The target is a DUF1874 domain-containing protein from Pseudomonadota. Its binding site is a strand running from Tyr13 to Gly20, together with nearby loops and charged side chains.

Target sequence: MLYLINSPILTSYGDWQFSGPLTVAEAKSRLSNDFISAIGHQSGAAFLSALLDIEIPVNRIEINMKPGDSALVLRLKSRLPEGKVLTHDEMQQIPYELGWLVRVQ

Starting binder, an 86-residue miniprotein: GKTTIIQRLLEFGEGEEPIIDAELIFTIEKNGKVIQYTATVYVERGQIEALKRENPGLSEKEIFSLIMEMILEEAERLEKELEAQQ

Predicted structure:
């Protein structure tokens, strides 16, 4: 299963691989239409939606990644303005990284 | 360069062994050559217990997320040092 999350959360004991940073193009190439959003804030979901040019819903769920599951991780390095839709230029000023998390075992 | 973190979150019995054993893999490309560096970060039970005491409102998953961010910050620091030595 592919998840979208906004922090590098380890959901259980096990072997994990976290890699990156990914470019937006690399993230898009790995992304499928069969993803589950686990991004619990509108600002983070809106940011990632604009970044990847897809619709990503807010979904406040707890996930339990199983061996073989993957996640695209948005790591925001500053707070997003509340209630504001950022322009492309404004988004480029927000420090962030995209990471790829895999549960191996 | 790109950083790949291989993490093992290991539960040990009553021993003093590390709970997290993170292997950091750095790939640095310079002058058409790709050089791979590795480092290891250990997070011990005492460090995790101290974080839990310092953050009593955080769940275990939130504590592990905090630890992951700390490991990623250390990885960034080490990568900058390796690039500066090139």
């Amino acid at each position: 299963m592919l998840y979208l999350i906004n922090s590098p959360i380890l959901t259980s004991y096990g072997d994990w691989q976290f890699s990156g940073p990914l470019t937006v193009a690399e993230a898009k190439s790995r992304l499928s239409n069969d993803f589950i959003s686990a991004i619990g804030h509108q600002s983070g979901a809106a940011f990632l939606s604009a970044l990847l040019d897809i619709e990503i819903p807010v979904n406040r769920i707890e996930i339990n990644m199983k061996p073989g599951d993957s996640a695209l991780v948005l790591r925001l390095k500053s707070r997003l303005p509340e209630g504001k839709v950022l322009t492309h230029d404004e988004m480029q000023q927000i420090p962030y990284e995209l990471g790829w998390l895999v549960r191996v075992q | 360069g790109k950083t790949t973190i291989i993490q093992r979150l290991l539960e040990f019995g009553e021993g003093e062994e590390p709970i997290i054993d993170a292997e950091l893999i750095f790939t640095i490309e310079k002058n058409g050559k790709v050089i791979q560096y590795t480092a290891t970060v250990y997070v011990e039970r005492g460090q995790i217990e101290a974080l839990k005491r310092e953050n009593p409102g955080l769940s275990e998953k939130e504590i592990f997320s905090l630890i992951m961010e700390m490991i990623l910050e250390e990885a960034e620091r080490l990568e900058k040092e390796l690039e500066a030595q090139q």

The binder's first strand pairs with the target strand through backbone hydrogen bonds, while its second helix lies against the target's Pro8, Leu10, Phe18 and Arg75. Every structure and binding verdict here comes from computation rather than measurement. Each round mutates the reference, meaning the best design so far, and is compared with it.

## Round 1

Problem: Can K2R with L10I be regarded as beneficial for engaging the target?

Solution: No, the pair is predicted to be inconsequential. Like the lysine it replaces, binder Arg2 forms a salt bridge with target Glu26, though it also nears the like-charged Arg30. Binder residue 10 only grazes target Tyr13 either way.

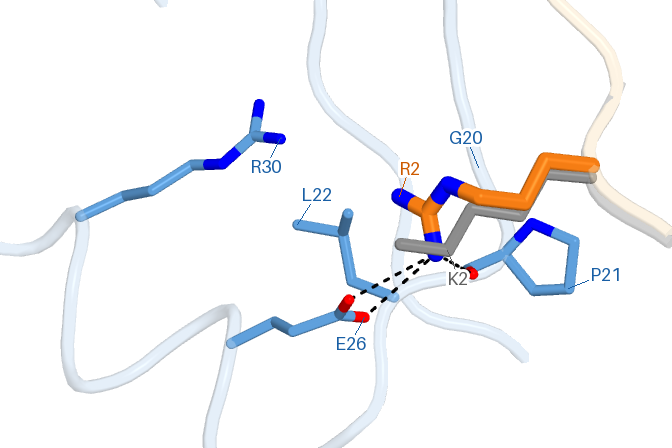
K2R near target Glu26 and Arg30, with the old side chain gray, the new one orange and target residues blue. Throughout, dashed lines are the polar contacts of just the one model drawn; the text follows the consensus of the predictions, so the two can differ.

## Round 2

Problem: Is predicted binding worse or better with T3R and L72E?

Solution: Much worse. No reliable pose emerges. In the reference, binder Thr3 pairs with target Gly20 through the backbone, and helix residue Leu72 rests on target Phe18 and Arg75. Burying a charge against Phe18 is probably costly, although T3R may contribute.

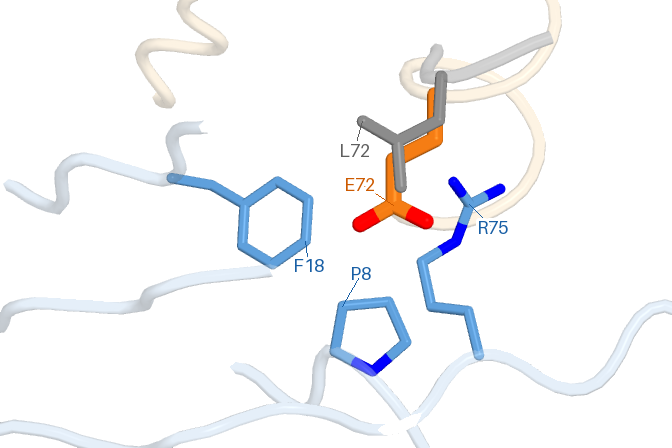
L72E overlaid on the reference pose, with target Pro8, Phe18 and Arg75.

## Round 3

Problem: If E60P and L72V were made, would you expect a stronger or weaker binder?

Solution: Much weaker, with no dependable docking. Binder Glu60 has no lasting target contact, but proline could disturb its helix. Valine may also be too short to reach target Phe18.

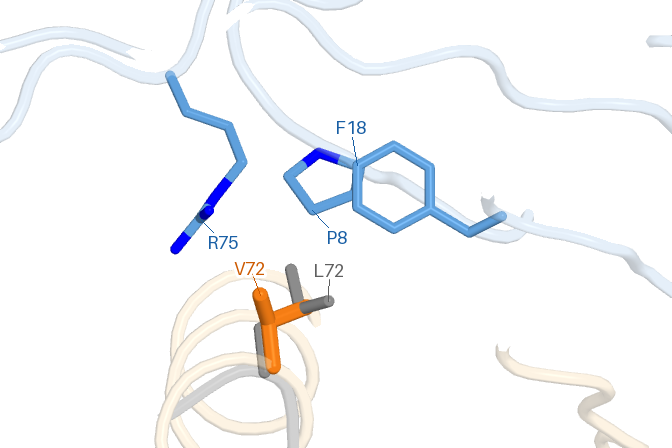
L72V with target Pro8, Phe18 and Arg75.

## Round 4

Problem: Can I25L with E49R be considered helpful for binding?

Solution: No, the predicted effect is negligible. These positions, in the binder's second strand and first helix, hold no steady contact with the target before or after.

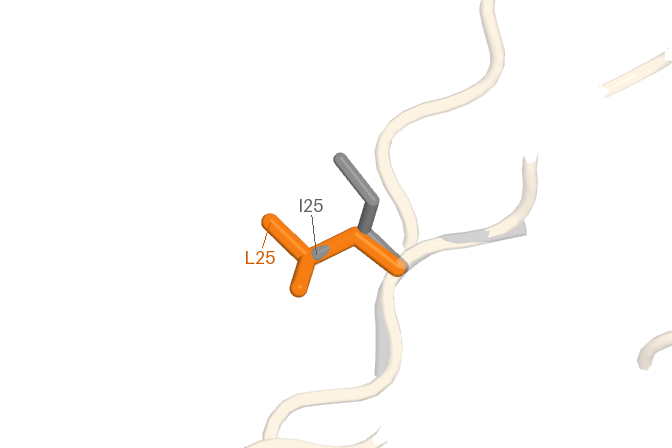
I25L, with no target residue near enough to draw.

## Round 5

Problem: Do M68I and L72F make modelled binding worse or better?

Solution: Far worse, and the complex cannot be placed with confidence. Binder Met68 ordinarily covers target Pro8, Leu10 and Phe18, one helical turn from Leu72. Both replacements are hydrophobic, which suggests that shape matters too.

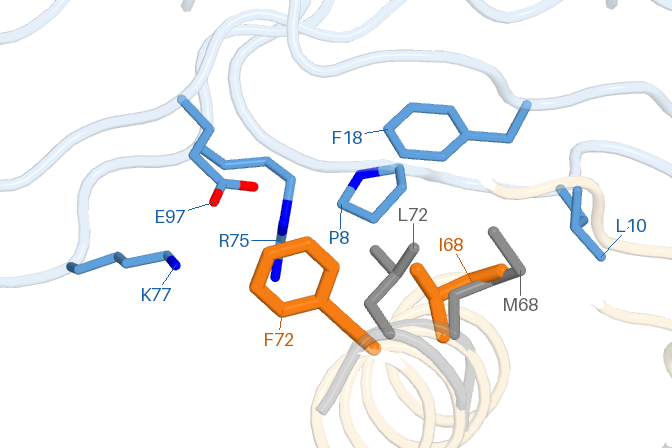
L72F and M68I overlaid on the reference pose, with target Pro8, Leu10, Phe18 and Arg75.

## Round 6

Problem: With E11Y and E60F, would you expect a stronger or weaker binder?

Solution: Much weaker, lacking a trustworthy pose. In the reference, binder Glu11 lies against target Tyr13, while Glu60 has no stable partner on the target. The contacts do not explain why the two aromatic replacements fare so badly.

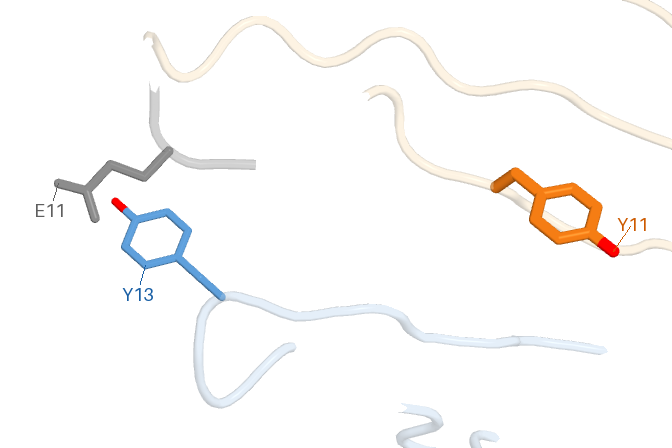
E11Y overlaid on the reference pose, with target Tyr13.

## Round 7

Problem: Can Q7I with L10I be regarded as beneficial?

Solution: Yes, predicted binding improves greatly, and this becomes the reference. Binder residue 7 keeps its backbone hydrogen bond to target Trp16 and adds side-chain packing against Trp16 and Gln17. Isoleucine suits both a strand and an aromatic neighbor. Binder Ile10 still only brushes Tyr13 and was part of round 1's neutral pair, so Q7I is the likelier cause.

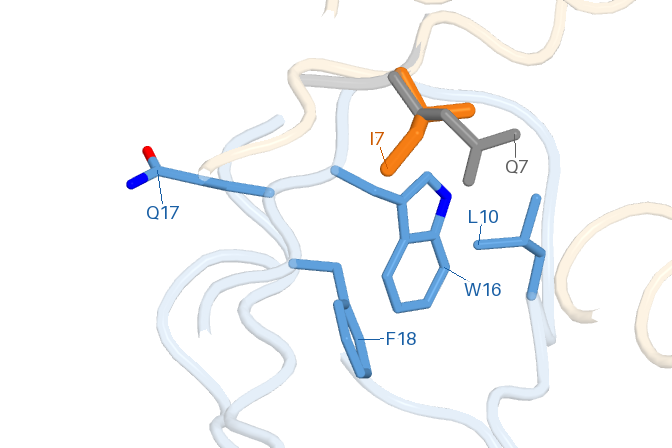
Q7I with target Leu10, Trp16, Gln17 and Phe18.

## Round 8

Problem: Is predicted binding worse or better with E60I and M68Y?

Solution: Much worse. Binder Tyr68 touches the same target residues as methionine did, while residue 60 loses a faint contact with target Tyr13. Binder Thr4 gains a hydrogen bond to target Ser19, but Ile7 leaves target Trp16 and Gln17, and Leu9 leaves target Leu10. The bulky ring may be loosening the strand's packing.

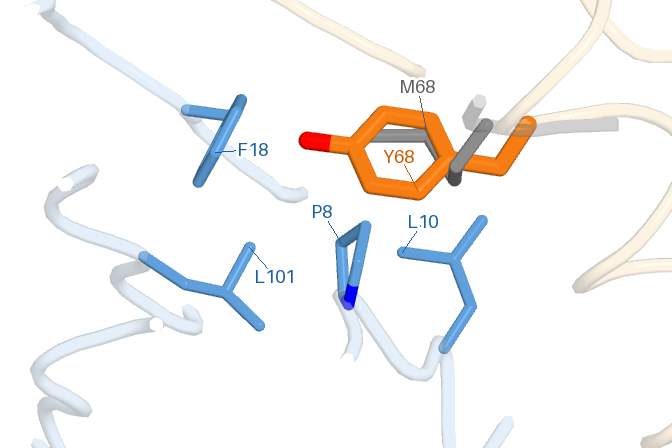
M68Y with target Pro8, Leu10 and Phe18.

## Round 9

Problem: If I5Y and L9F were made, would the modelled binder be stronger or weaker?

Solution: Far weaker. Both strand positions keep their backbone bonds, and the rings add contacts: binder Tyr5 with target Phe18, and Phe9 with target Ser12. However, binder Ile7 loses target Gln17 and Pro18 loses target Tyr13, perhaps through crowding.

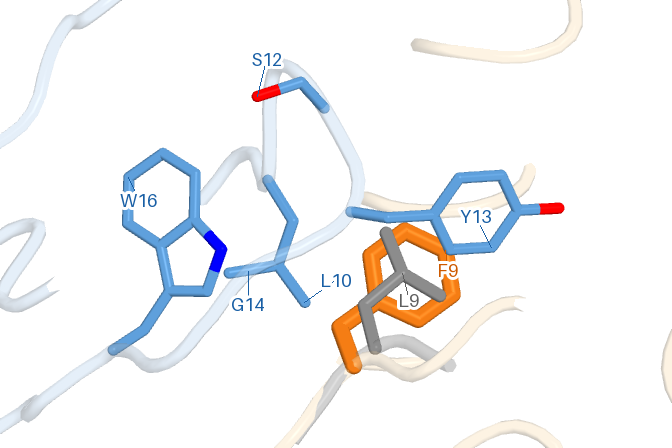
L9F with target Leu10, Ser12 and Tyr13.

## Round 10

Problem: Can Q36N with K61Q be counted as beneficial?

Solution: No, it makes little predicted difference. Binder Gln61 rests on target Thr11 as lysine did, adding a hydrogen bond to its backbone without evident benefit. Residue 36, in the binder's third strand, stays off the interface.

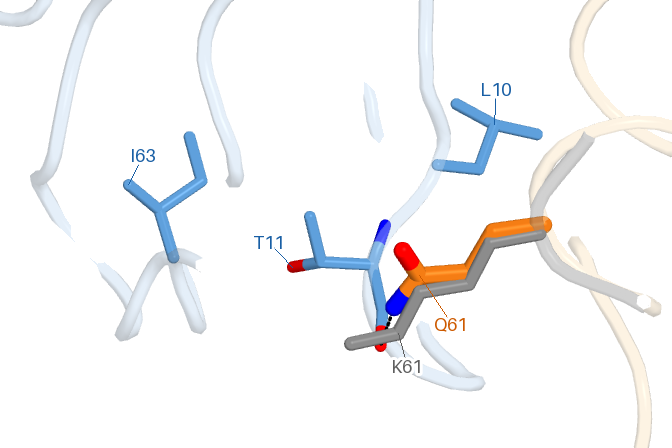
K61Q with target Leu10 and Thr11.

## Round 11

Problem: Is modelled binding worse or better with M68E and L72Y?

Solution: Much worse, with no convincing arrangement of the complex. Binder Met68 and Leu72 both cover target Pro8 and Phe18 in the reference. A charge and a large polar ring probably fit this nonpolar patch poorly.

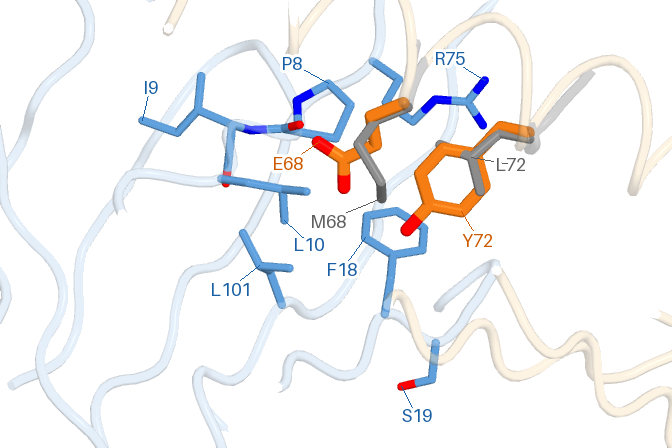
L72Y and M68E overlaid on the reference pose, with target Pro8, Leu10, Phe18 and Arg75.

## Round 12

Problem: Given L9E and E76V, would you expect a stronger or weaker binder?

Solution: Much weaker, and the pose moves. Binder residue 9 loses its packing on target Leu10 and Tyr13 and its backbone bond to Gly14, plausibly because a charge cannot settle there. On the binder's helix, Val76 reaches target Phe18 and Arg75 but gives up a salt bridge to Lys77.

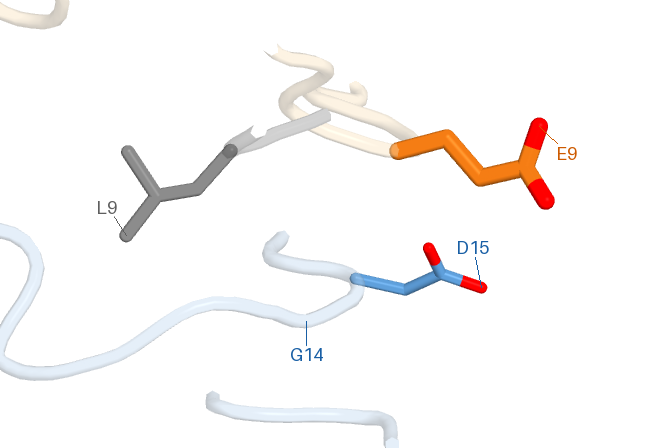
L9E with target Gly14 and Asp15, the old binder overlaid on the new pose.

## Round 13

Problem: Can I7Q with E79K be regarded as beneficial?

Solution: No, it is predicted to be highly detrimental. Binder Gln7 retains the backbone bond but stops packing against target Trp16 and Gln17. Helix residue 79 has no steady target contact in either form, so this supports the reading of round 7.

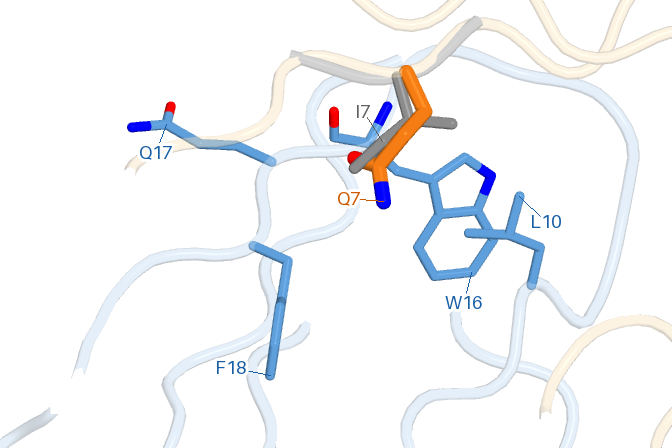
I7Q with target Leu10, Trp16, Gln17 and Phe18.

## Round 14

Problem: Do T4S and E60A leave predicted binding worse or better?

Solution: Far worse. Binder Ser4 trades threonine's packing on target Gln17 for a hydrogen bond, and Ala60 no longer skims target Tyr13. Binder Ile7 also loses target Gln17, and Leu72 loses target Pro8. Threonine's methyl group may matter, but every variant that replaces Glu60 also fares badly, leaving the cause open.

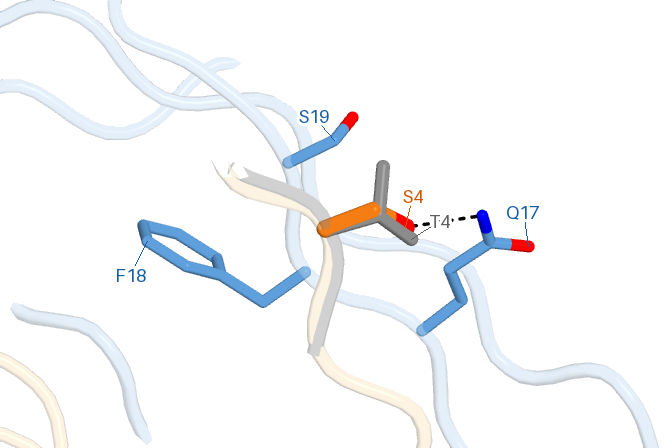
T4S with target Gln17, Phe18 and Ser19.

## Round 15

Problem: If L72M and L78I were made, would you expect a stronger or weaker binder?

Solution: Stronger, and this becomes the reference. Binder Met72 keeps target Pro8 and Phe18 and exchanges Arg75 for Leu10, suggesting that its flexible chain follows the hydrophobic patch better. Binder Ile7 shifts from target Gln17 to Leu10, and Arg8 regains a salt bridge with target Asp15. Residue 78 stays clear of the target, though its contribution cannot be separated.

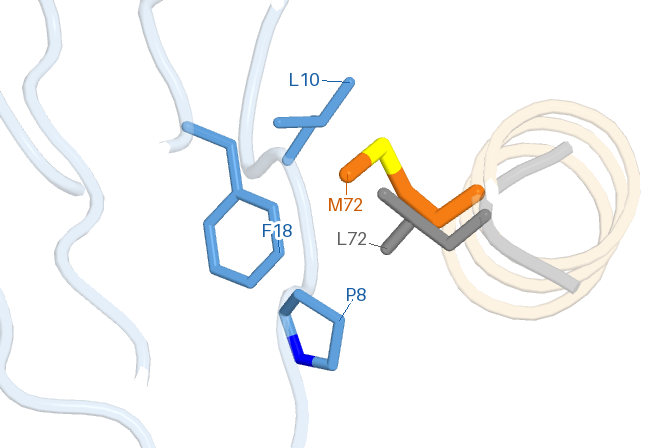
L72M with target Pro8, Leu10 and Phe18, the old binder overlaid on the new pose.

## Round 16

Problem: Can K2R with L9I be seen as helping target engagement?

Solution: No, predicted binding is about the same. Binder Arg2 holds target Glu26 but drops lysine's hydrogen bond to the Pro21 backbone. Binder Ile9 loses target Trp16 yet keeps Leu10, Tyr13 and the bond to Gly14, which apparently suffices.

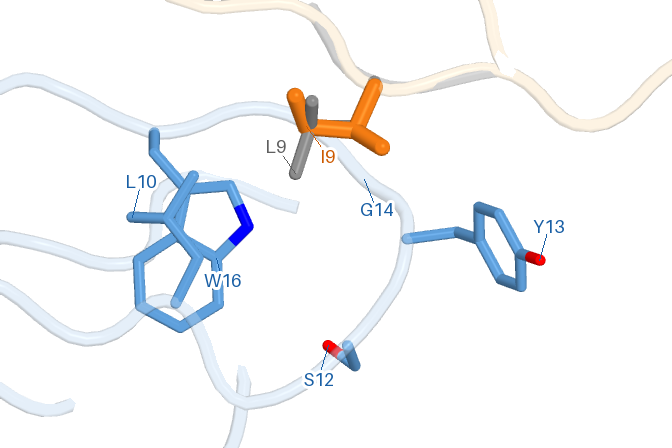
L9I with target Leu10, Tyr13, Gly14 and Trp16.

## Round 17

Problem: Is predicted binding worse or better with M68Y and E76N?

Solution: Much worse. Binder Tyr68 spreads from target Leu10 onto Thr11 and Ser12, seemingly displacing binder Phe64 from those two residues. Neutral Asn76 forfeits salt bridges to target Arg75 and Lys77. Either change could be responsible.

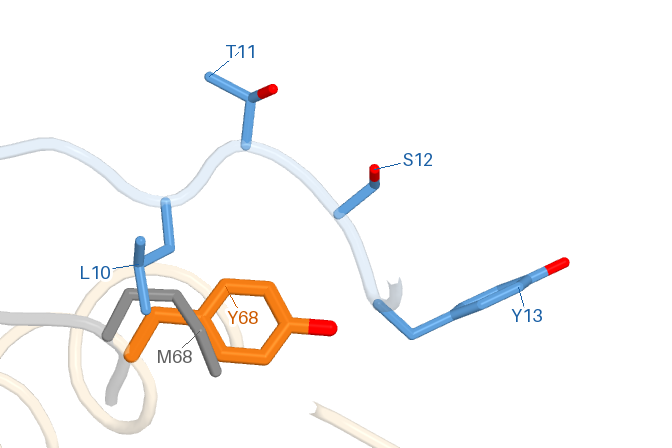
M68Y with target Leu10, Thr11, Ser12 and Tyr13.

## Round 18

Problem: With T3Q and M72I, would you expect a stronger or weaker binder?

Solution: Neither; the prediction is comparable, so the reference stays. Binder residue 3 still bonds to target Gly20 through the backbone, which needs no particular side chain. Binder Ile72 keeps target Pro8 and Phe18 while trading Leu10 for Arg75.

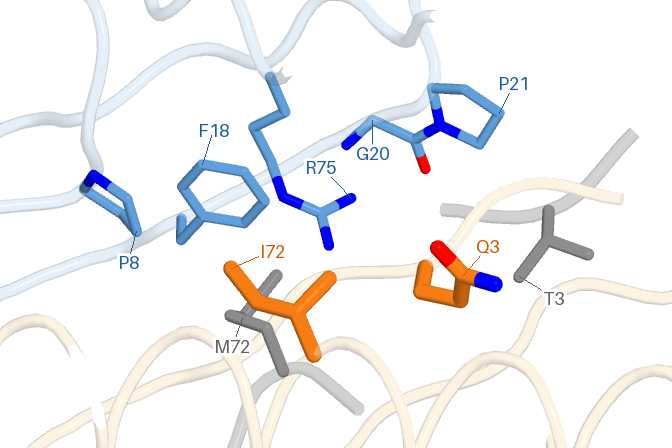
M72I and T3Q with target Pro8, Phe18, Gly20 and Arg75, the old binder overlaid on the new pose.

## What this target wants

The best design comes from round 15 and carries Q7I, L10I, L72M and L78I. Its interface is confidently modelled, and it is predicted to bind far better than the start.

Final sequence: GKTTIIIRLIEFGEGEEPIIDAELIFTIEKNGKVIQYTATVYVERGQIEALKRENPGLSEKEIFSLIMEMIMEEAERIEKELEAQQ

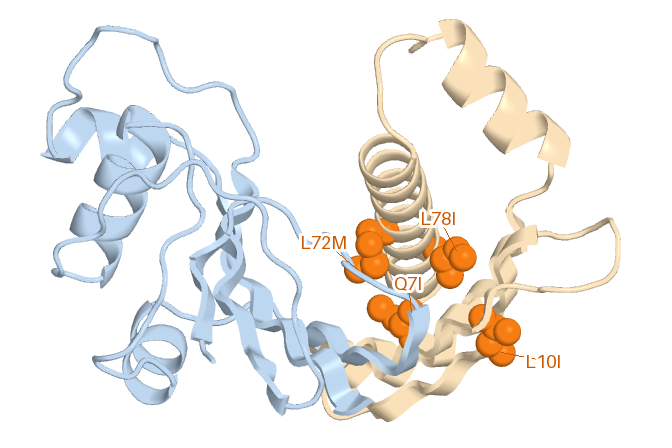
The final complex, with the target pale blue, the binder pale orange and side chains that differ from the start as orange spheres.

The predictions favor a binder strand whose residues 3, 5, 7 and 9 pair with the backbone of target Gly20, Phe18, Trp16 and Gly14. Along it, they favor isoleucine at 7 against target Trp16, and leucine or isoleucine at 9 against target Leu10 and Tyr13.

On the binder's helix, they favor methionine at 68 and a medium-sized nonpolar chain at 72 (methionine, isoleucine or leucine), covering target Pro8, Leu10 and Phe18. Around this core, the best design pairs binder Lys2 with target Glu26, Arg8 with Asp15, and Glu76 with Arg75 and Lys77.

Because mutations come in pairs, individual blame remains an inference. Still, the predictions discourage charges or aromatic rings at binder positions 9, 68 and 72, isoleucine at 68, valine at 72, glutamine at 7, and replacing Thr4, Glu60 or Glu76.